Interviewer: A glutamate stands out from a helix on our target, thioredoxin from Aeropyrum, beside a patch of nonpolar side chains. The binder is a nanobody, and both chains are numbered sequentially.

The target is: MSLSYVKEGLAVLEDGRLIYITPEEFRQLLQGDAILAVYSKTCPHCHRDWPQLIQASKEVDVPIVMFIWGSLIGERELSAARLEMNKAGVEGTPTLVFYKEGRIVDKLVGATPWSLKVEKAREIYGGEGHHHHHH

The starting nanobody is: QVQLVESGGGLVQAGGSLRLSCAASGFTVGYNFNYWYRQAPGKEREWVAAIFGRKGYTRYADSVKGRFTISRDNAKNTVYLQMNSLKPEDTAVYYCNVTMQDDDGDPVHYWGQGTQVTVSA

Modelled complex:
């Protein structure tokens, strides 16, 4: 489904599917290994990048935690995401923020091929907790 | 109709172990969010553990990390909480919670009745 038809909010993207979550769940997910993905419905780069993120979601072994925003975003969702965006220094969209054990360790800014998203994730999360998921 | 039934609670000495079960009926737990919460007397209900997603990602409250393990068996439609190295402060009613989607695709949370866990010094 194109980003144009995606509901604004907080969600987990897993294997190309979105499961919408509360602000509390959003914070809980970012306390471990996770990728925060900040996308805007009004950003042309986000629309172009969306298929790349969907494809990457089929290859990574950590949850992709989405903030999808636009003019209809709720205050509780915006407040939760803004806190994390400020900590990470997120200034534009799309941006991926990589958390390892709840600490921000890297970012990918802008539209990027799915293979680069996956390569970065493997570099960060390729530790012992994920070695039996290869192949 | 949707039902959640917790079991496995009881009285145990400090340092002991218990395994809680949450059997779900009327829906499939597989790909959604599954939680354990607890409520001690006179305290607010607090989150304990979560398991979510097709790959079974887990998260834990700091107070239970390293001692409790959440898991699930999708074939049995059941979520578990293995509690090891129990302490008196773990005494509480434990509730499971699962997330479903309503007809519009919005998340809906369902609660079990709770199971009492009592840890004696």
């Amino acid at each position: 489904m194109s980003l144009s038809y995606v509901k604004e909010g907080l969600a987990v993207l897993e294997d190309g599917r979105l499961i919408y979550i509360t602000p509390e769940e959003f914070r809980q997910l970012l306390q471990g290994d996770a990728i925060l993905a900040v996308y805007s419905k009004t950003c042309p780069h986000c629309h172009r990048d969306w298929p790349q993120l969907i494809q990457a979601s089929k290859e990574v072994d950590v949850p992709i935690v989405m903030f999808i925003w636009g003019s209809l975003i709720g205050e509780r969702e915006l407040s939760a995401a803004r806190l994390e965006m400020n900590k990470a220094g997120v200034e534009g969209t799309p941006t991926l923020v990589f958390y390892k054990e709840g600490r921000i360790v890297d970012k990918l800014v802008g539209a990027t091929p799915w293979s680069l998203k996956v390569e970065k994730a493997r570099e960060i999360y390729g530790g012992e907790g994920h070695h039996h998921h290869h192949h | 109709q949707v039902q959640l039934v917790e079991s496995g609670g009881g009285l145990v000495q400090a340092g002991g172990s218990l395994r809680l079960s949450c059997a779900a009926s009327g829906f499939t737990v597989g790909y959604n969010f599954n939680y354990w919460y607890r409520q001690a007397p006179g305290k607010e209900r607090e989150w304990v553990a979560a398991i979510f997603g097709r790959k079974g990602y887990t998260r834990y409250a700091d107070s239970v990390k390293g001692r409790f393990t959440i898991s699930r068996d999708n074939a049995k439609n059941t979520v578990y909480l293995q509690m090891n190295s129990l302490k008196p402060e773990d005494t509480a009613v434990y509730y499971c919670n699962v997330t479903m989607q309503d007809d519009d695709g919005d998340p809906v949370h369902y609660w079990g009745q709770g199971t009492q866990v009592t840890v004696s010094a």

How do they meet?

Designer: Every structure and binding outcome here is predicted from models, not measured. That glutamate, Glu25, hydrogen-bonds to the binder's Tyr35. The binder's Phe33 and Phe52 lie against the target's Leu29, while its CDR2 loop reaches the target's Glu14, Asp15 and Asp61.

Interviewer: What does F52L do in CDR2?

Designer: It gives a predicted loss. Phe52 touches the target's Leu29 and Pro63, but the smaller leucine reaches only Leu29. New contacts from the binder's Lys55 and Gln101 apparently don't compensate, so the start remains the working design.

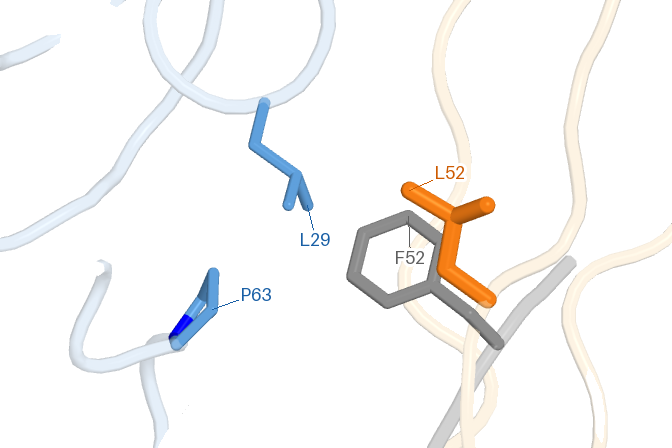
F52L beside Leu29 and Pro63, with the old side chain gray, the new one orange and target residues blue. In every panel, a dashed line is a polar contact in that particular model; the text counts only contacts that most of the models share.

Interviewer: And R54H with Y57K, in the same loop?

Designer: The predicted loss is large. Arg54 normally forms a salt bridge with the target's Asp15, and Tyr57 rests on its Val62 and Pro63. The mutant has no reliable modelled position, so I can't apportion the blame.

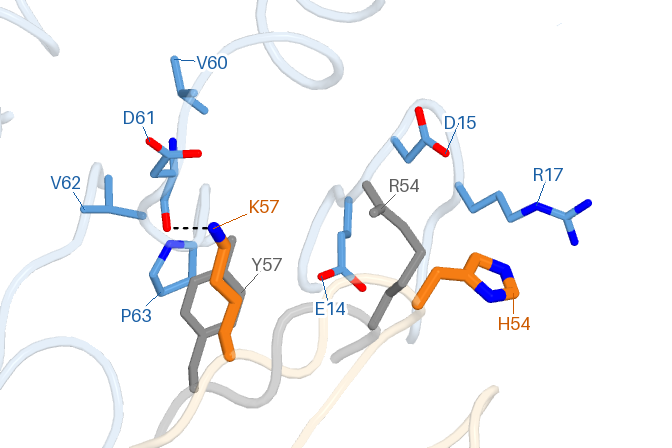
R54H and Y57K near the target's Glu14, Asp15, Val62 and Pro63.

Interviewer: What about R54Q alone?

Designer: Predicted binding is essentially unchanged, and we keep the arginine. Glutamine gives up the Asp15 salt bridge but retains the backbone hydrogen bond to the target's Glu14, suggesting the charge is dispensable.

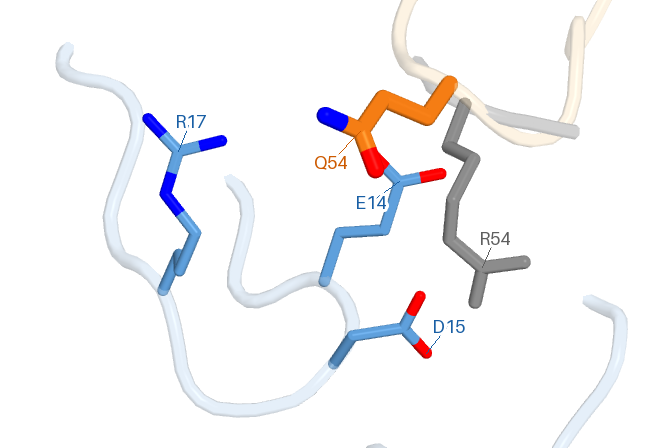
R54Q with the target's Glu14, Asp15 and Arg17.

Interviewer: Suppose we pair R54N with K55N?

Designer: That brings a predicted loss, with uncertain docking. Lys55 ordinarily bonds to the target's Val60 backbone and pairs with its Asp61. Short, neutral asparagines may not reach these acidic loops.

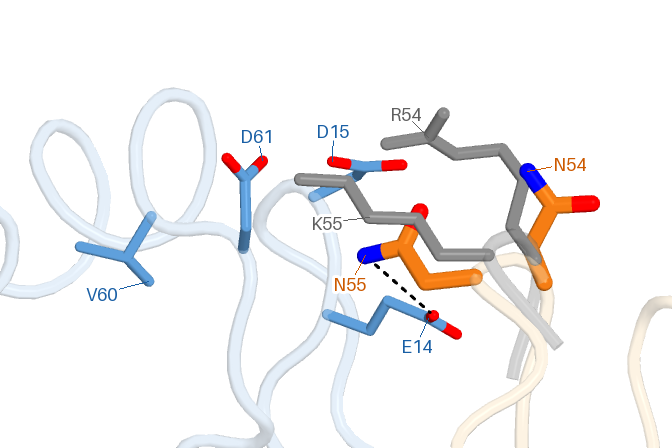
R54N and K55N near the target's Glu14, Asp15, Val60 and Asp61.

Interviewer: How do R54K and Y57P fare?

Designer: Another predicted loss, without a trustworthy placement. Lysine preserves the charge, but proline removes the aromatic ring over the target's Val62 and Pro63 and could distort CDR2.

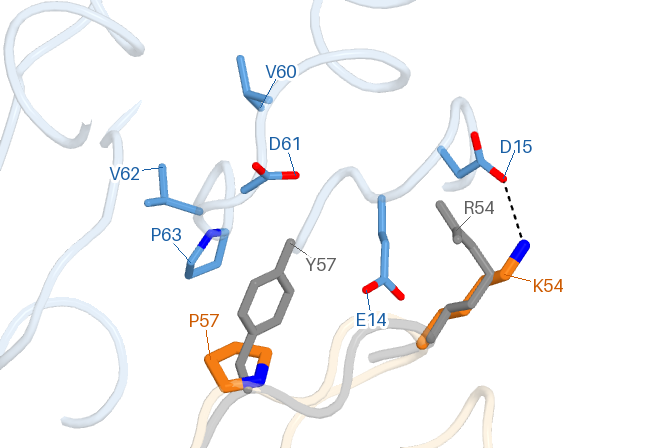
R54K and Y57P near the target's Asp15, Val62 and Pro63.

Interviewer: What of R59N in CDR2, with P107F in CDR3?

Designer: They produce a large predicted loss. Arg59 hydrogen-bonds to the target's backbone at Gln28, Leu29 and Asp33, whereas Pro107 only grazes its Tyr20. Asparagine probably can't span those backbone groups, though the mutant's contacts are unresolved.

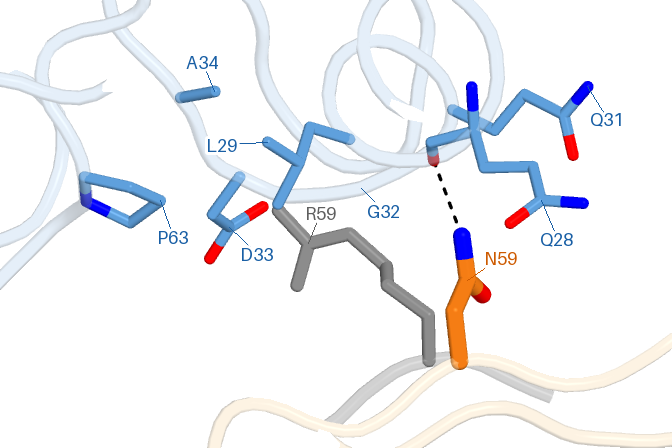
R59N by the target's Gln28, Leu29, Gly32 and Asp33.

Interviewer: And F52M together with G53H?

Designer: A heavy loss is predicted, and no convincing complex emerges. Methionine replaces the flat ring on the target's Leu29, while histidine adds bulk where Gly53 skims its Glu14. Either could upset the fit.

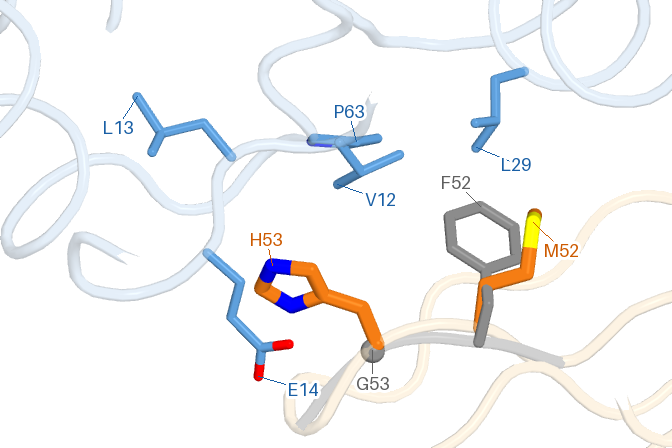
F52M and G53H near the target's Glu14, Leu29 and Pro63.

Interviewer: What happens with F52S and Y57E?

Designer: The model predicts a large loss and cannot settle on a pose. Both rings around the target's Pro63 give way to polar groups, and the glutamate may also be repelled by its Asp61.

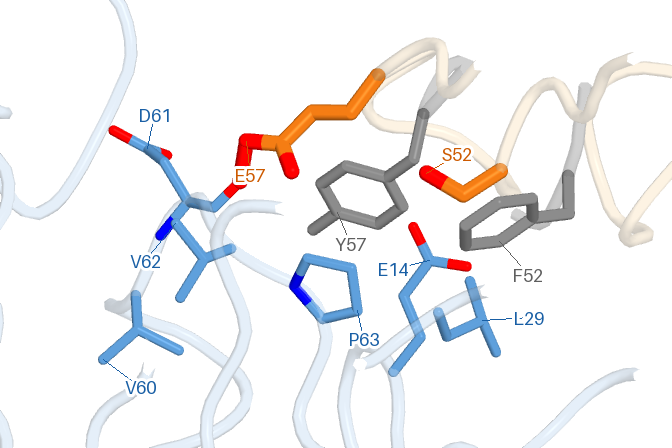
F52S and Y57E around the target's Leu29, Asp61 and Pro63.

Interviewer: Y57M with P107A?

Designer: Again the predicted loss is large, with no dependable geometry. Methionine may cover the target's Val62 and Pro63 less well than a ring, and alanine may loosen CDR3.

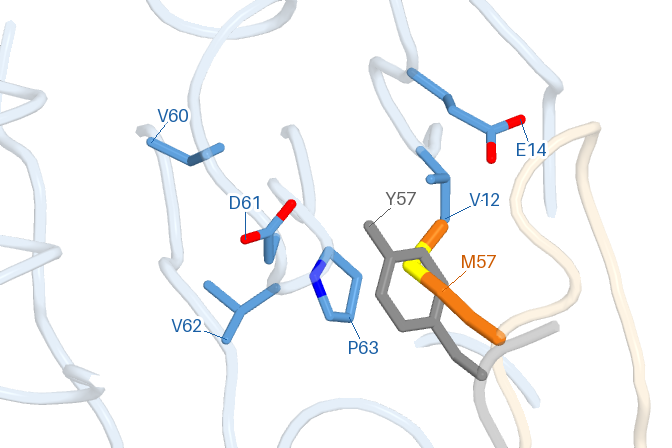
Y57M near the target's Val62 and Pro63.

Interviewer: How about K55Y and R59Y?

Designer: This mutant suffers a steep predicted loss. Its placement is unclear, but tyrosines can hardly reproduce both Lys55's salt bridge to the target's Asp61 and Arg59's fan of hydrogen bonds.

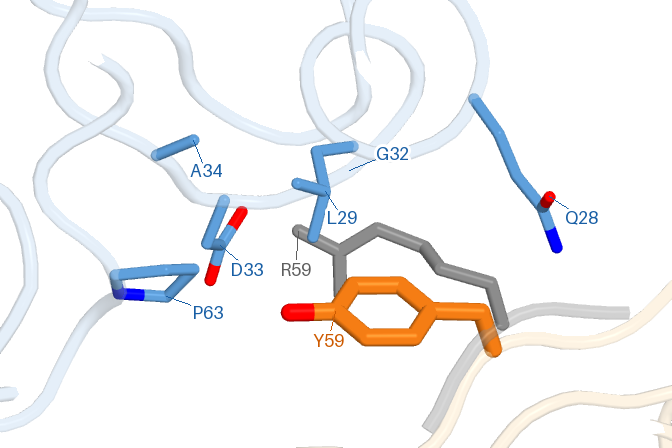
R59Y by the target's Gln28, Leu29 and Asp33.

Interviewer: What about F33M in CDR1, with Y57W?

Designer: That is a predicted gain, and it becomes the working design. Trp57 keeps the target's Val62 and Pro63 covered and extends to Asp61. Met33 retains the target's Ile19 and Leu29 but releases Ile21. CDR3 also settles against the target's Tyr20 and Glu25, although Arg59 drops its bond to Gln28. The broader ring plausibly helps, but neither change is tested alone.

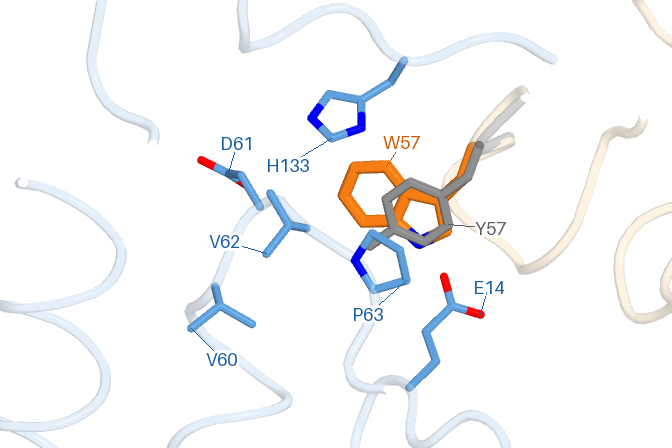
Y57W beside the target's Asp61, Val62 and Pro63.

Interviewer: On that background, what do T99R and H109R do in CDR3?

Designer: They yield a predicted gain, and both carry forward. Thr99 hydrogen-bonded to the target's Glu25, which His109 hardly reached. Now both arginines form salt bridges with it, and Arg99 also bonds to the target's Tyr20 backbone. Charge pairing seems to outweigh contacts shed elsewhere, including Phe52's with the target's Pro63 and Lys55's with its Asp61.

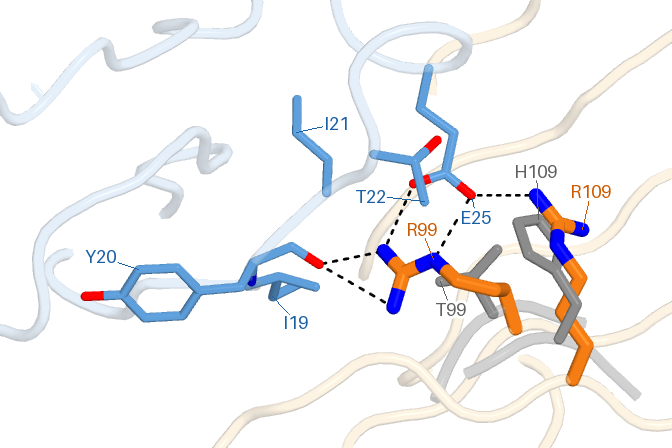
T99R and H109R near the target's Tyr20, Thr22 and Glu25.

Interviewer: Then F52L with R99H?

Designer: The result is a large predicted loss. Leucine still touches the target's Leu29. His99 keeps the bond to the target's Tyr20, but offers Glu25 a hydrogen bond in place of a salt bridge, so the missing charge is my main suspect.

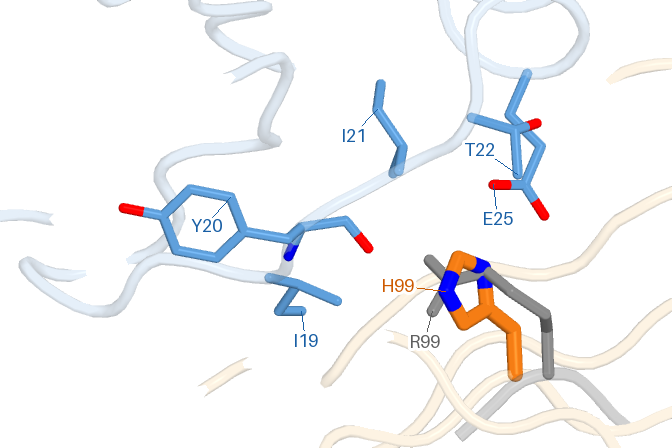
R99H near the target's Tyr20, Ile21 and Glu25.

Interviewer: And G53N with R59L?

Designer: Prediction shows a severe loss and no credible pose. Leucine's side chain cannot donate Arg59's hydrogen bonds to the target backbone, and asparagine may crowd the target's Glu14 and Ile19.

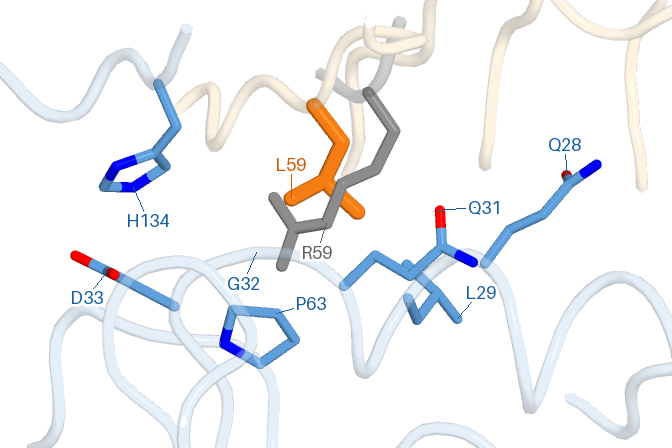
R59L by the target's Gln28, Leu29 and Asp33.

Interviewer: What about R59K, plus D104W in CDR3?

Designer: A large predicted loss follows, with the docking undetermined. Lysine keeps the charge but lacks arginine's broad hydrogen-bonding head. Asp104 only brushes the target's Lys7, though a bulky tryptophan there could also be responsible.

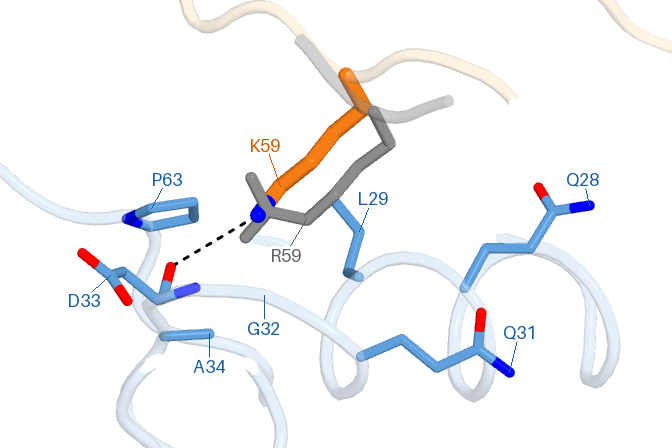
R59K by the target's Gln28, Leu29 and Asp33.

Interviewer: What does Q101W do alone?

Designer: It delivers a predicted gain and joins the working design. Gln101 made only glancing contact, while tryptophan lies along the target's Tyr20, Ile21 and Thr22. That extra buried surface likely pays for Met33 leaving the target's Ile19 and Arg109 leaving its Glu25.

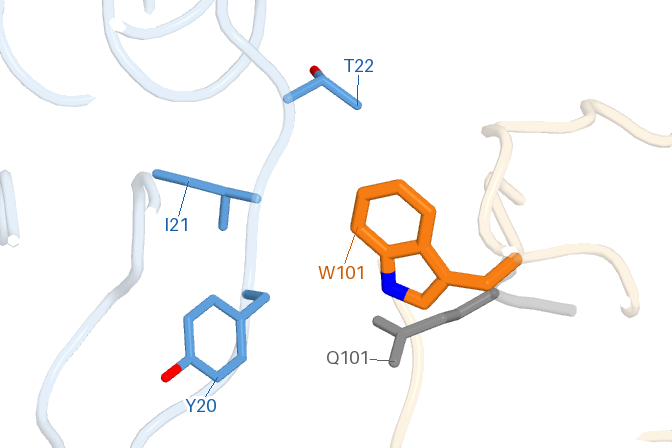
Q101W against the target's Tyr20, Ile21 and Thr22, with the old binder overlaid on the new pose.

Interviewer: And R54Y with R99S?

Designer: There the predicted loss is large. Arg54 by now sits near the target's like-charged Arg17, and tyrosine turns that into a hydrogen bond. But Ser99 trades the Glu25 salt bridge for a hydrogen bond and loses the target's Tyr20 and Thr22. As with histidine, losing the arginine at 99 probably dominates.

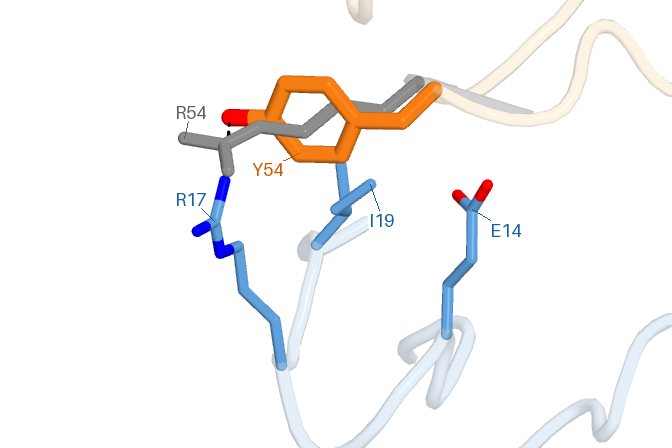
R54Y near the target's Glu14, Arg17 and Ile19.

Interviewer: How does F52L fare with R54T?

Designer: The pair gives a predicted gain and is kept. Thr54 removes the like-charge encounter with the target's Arg17, adds a hydrogen bond to its Glu14 and touches its Ile19. Leu52 releases the target's Glu25 but holds Leu29, which Trp57 now also reaches, while Arg99 loses its bond to Tyr20. Leucine may be tolerable now because Phe52 had already left the target's Pro63, though the two changes can't be separated.

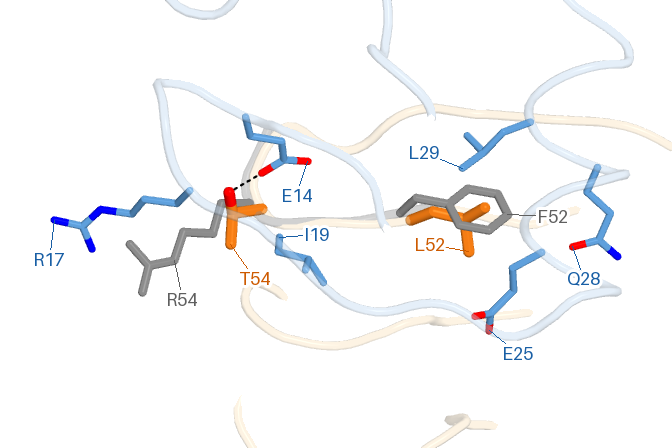
F52L and R54T near the target's Glu14, Arg17, Ile19 and Leu29.

Interviewer: Which design is best overall?

Designer: That one, with F33M, F52L, R54T, Y57W, T99R, Q101W and H109R. It shows a large predicted gain over the start, with a confidently modelled interface.

Its sequence is: QVQLVESGGGLVQAGGSLRLSCAASGFTVGYNMNYWYRQAPGKEREWVAAILGTKGWTRYADSVKGRFTISRDNAKNTVYLQMNSLKPEDTAVYYCNVRMWDDDGDPVRYWGQGTQVTVSA

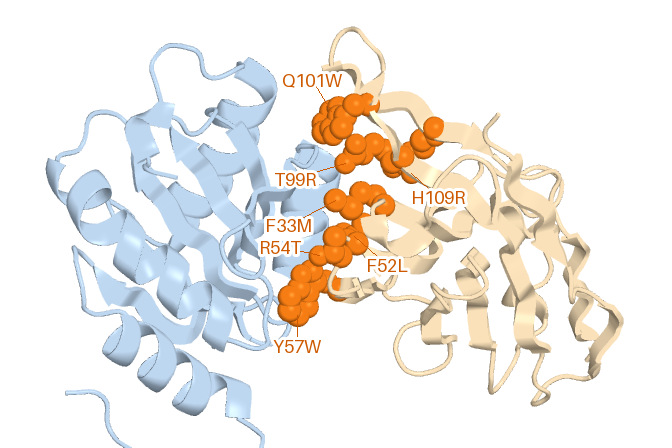
The final complex, with the target pale blue, the binder pale orange and side chains that differ from the start as orange spheres.

Interviewer: So what does this target want from a binder?

Designer: The predictions favor positive charge facing its acidic helix, with Arg99 on Glu25, supported by Tyr35, and Arg109 on Glu24. They favor Arg59 against the target backbone around Leu29, and Lys55 by its Glu14 and Asp15. Broad rings suit binder positions 57, over the target's Val62 and Pro63, and 101, along its Tyr20 to Thr22. Position 52 wants a nonpolar side chain on the target's Leu29, while 54 can be small and polar.

They argue against replacing Arg59 or Arg99, removing the ring at 57, or enlarging Gly53, although those warnings all come from paired changes.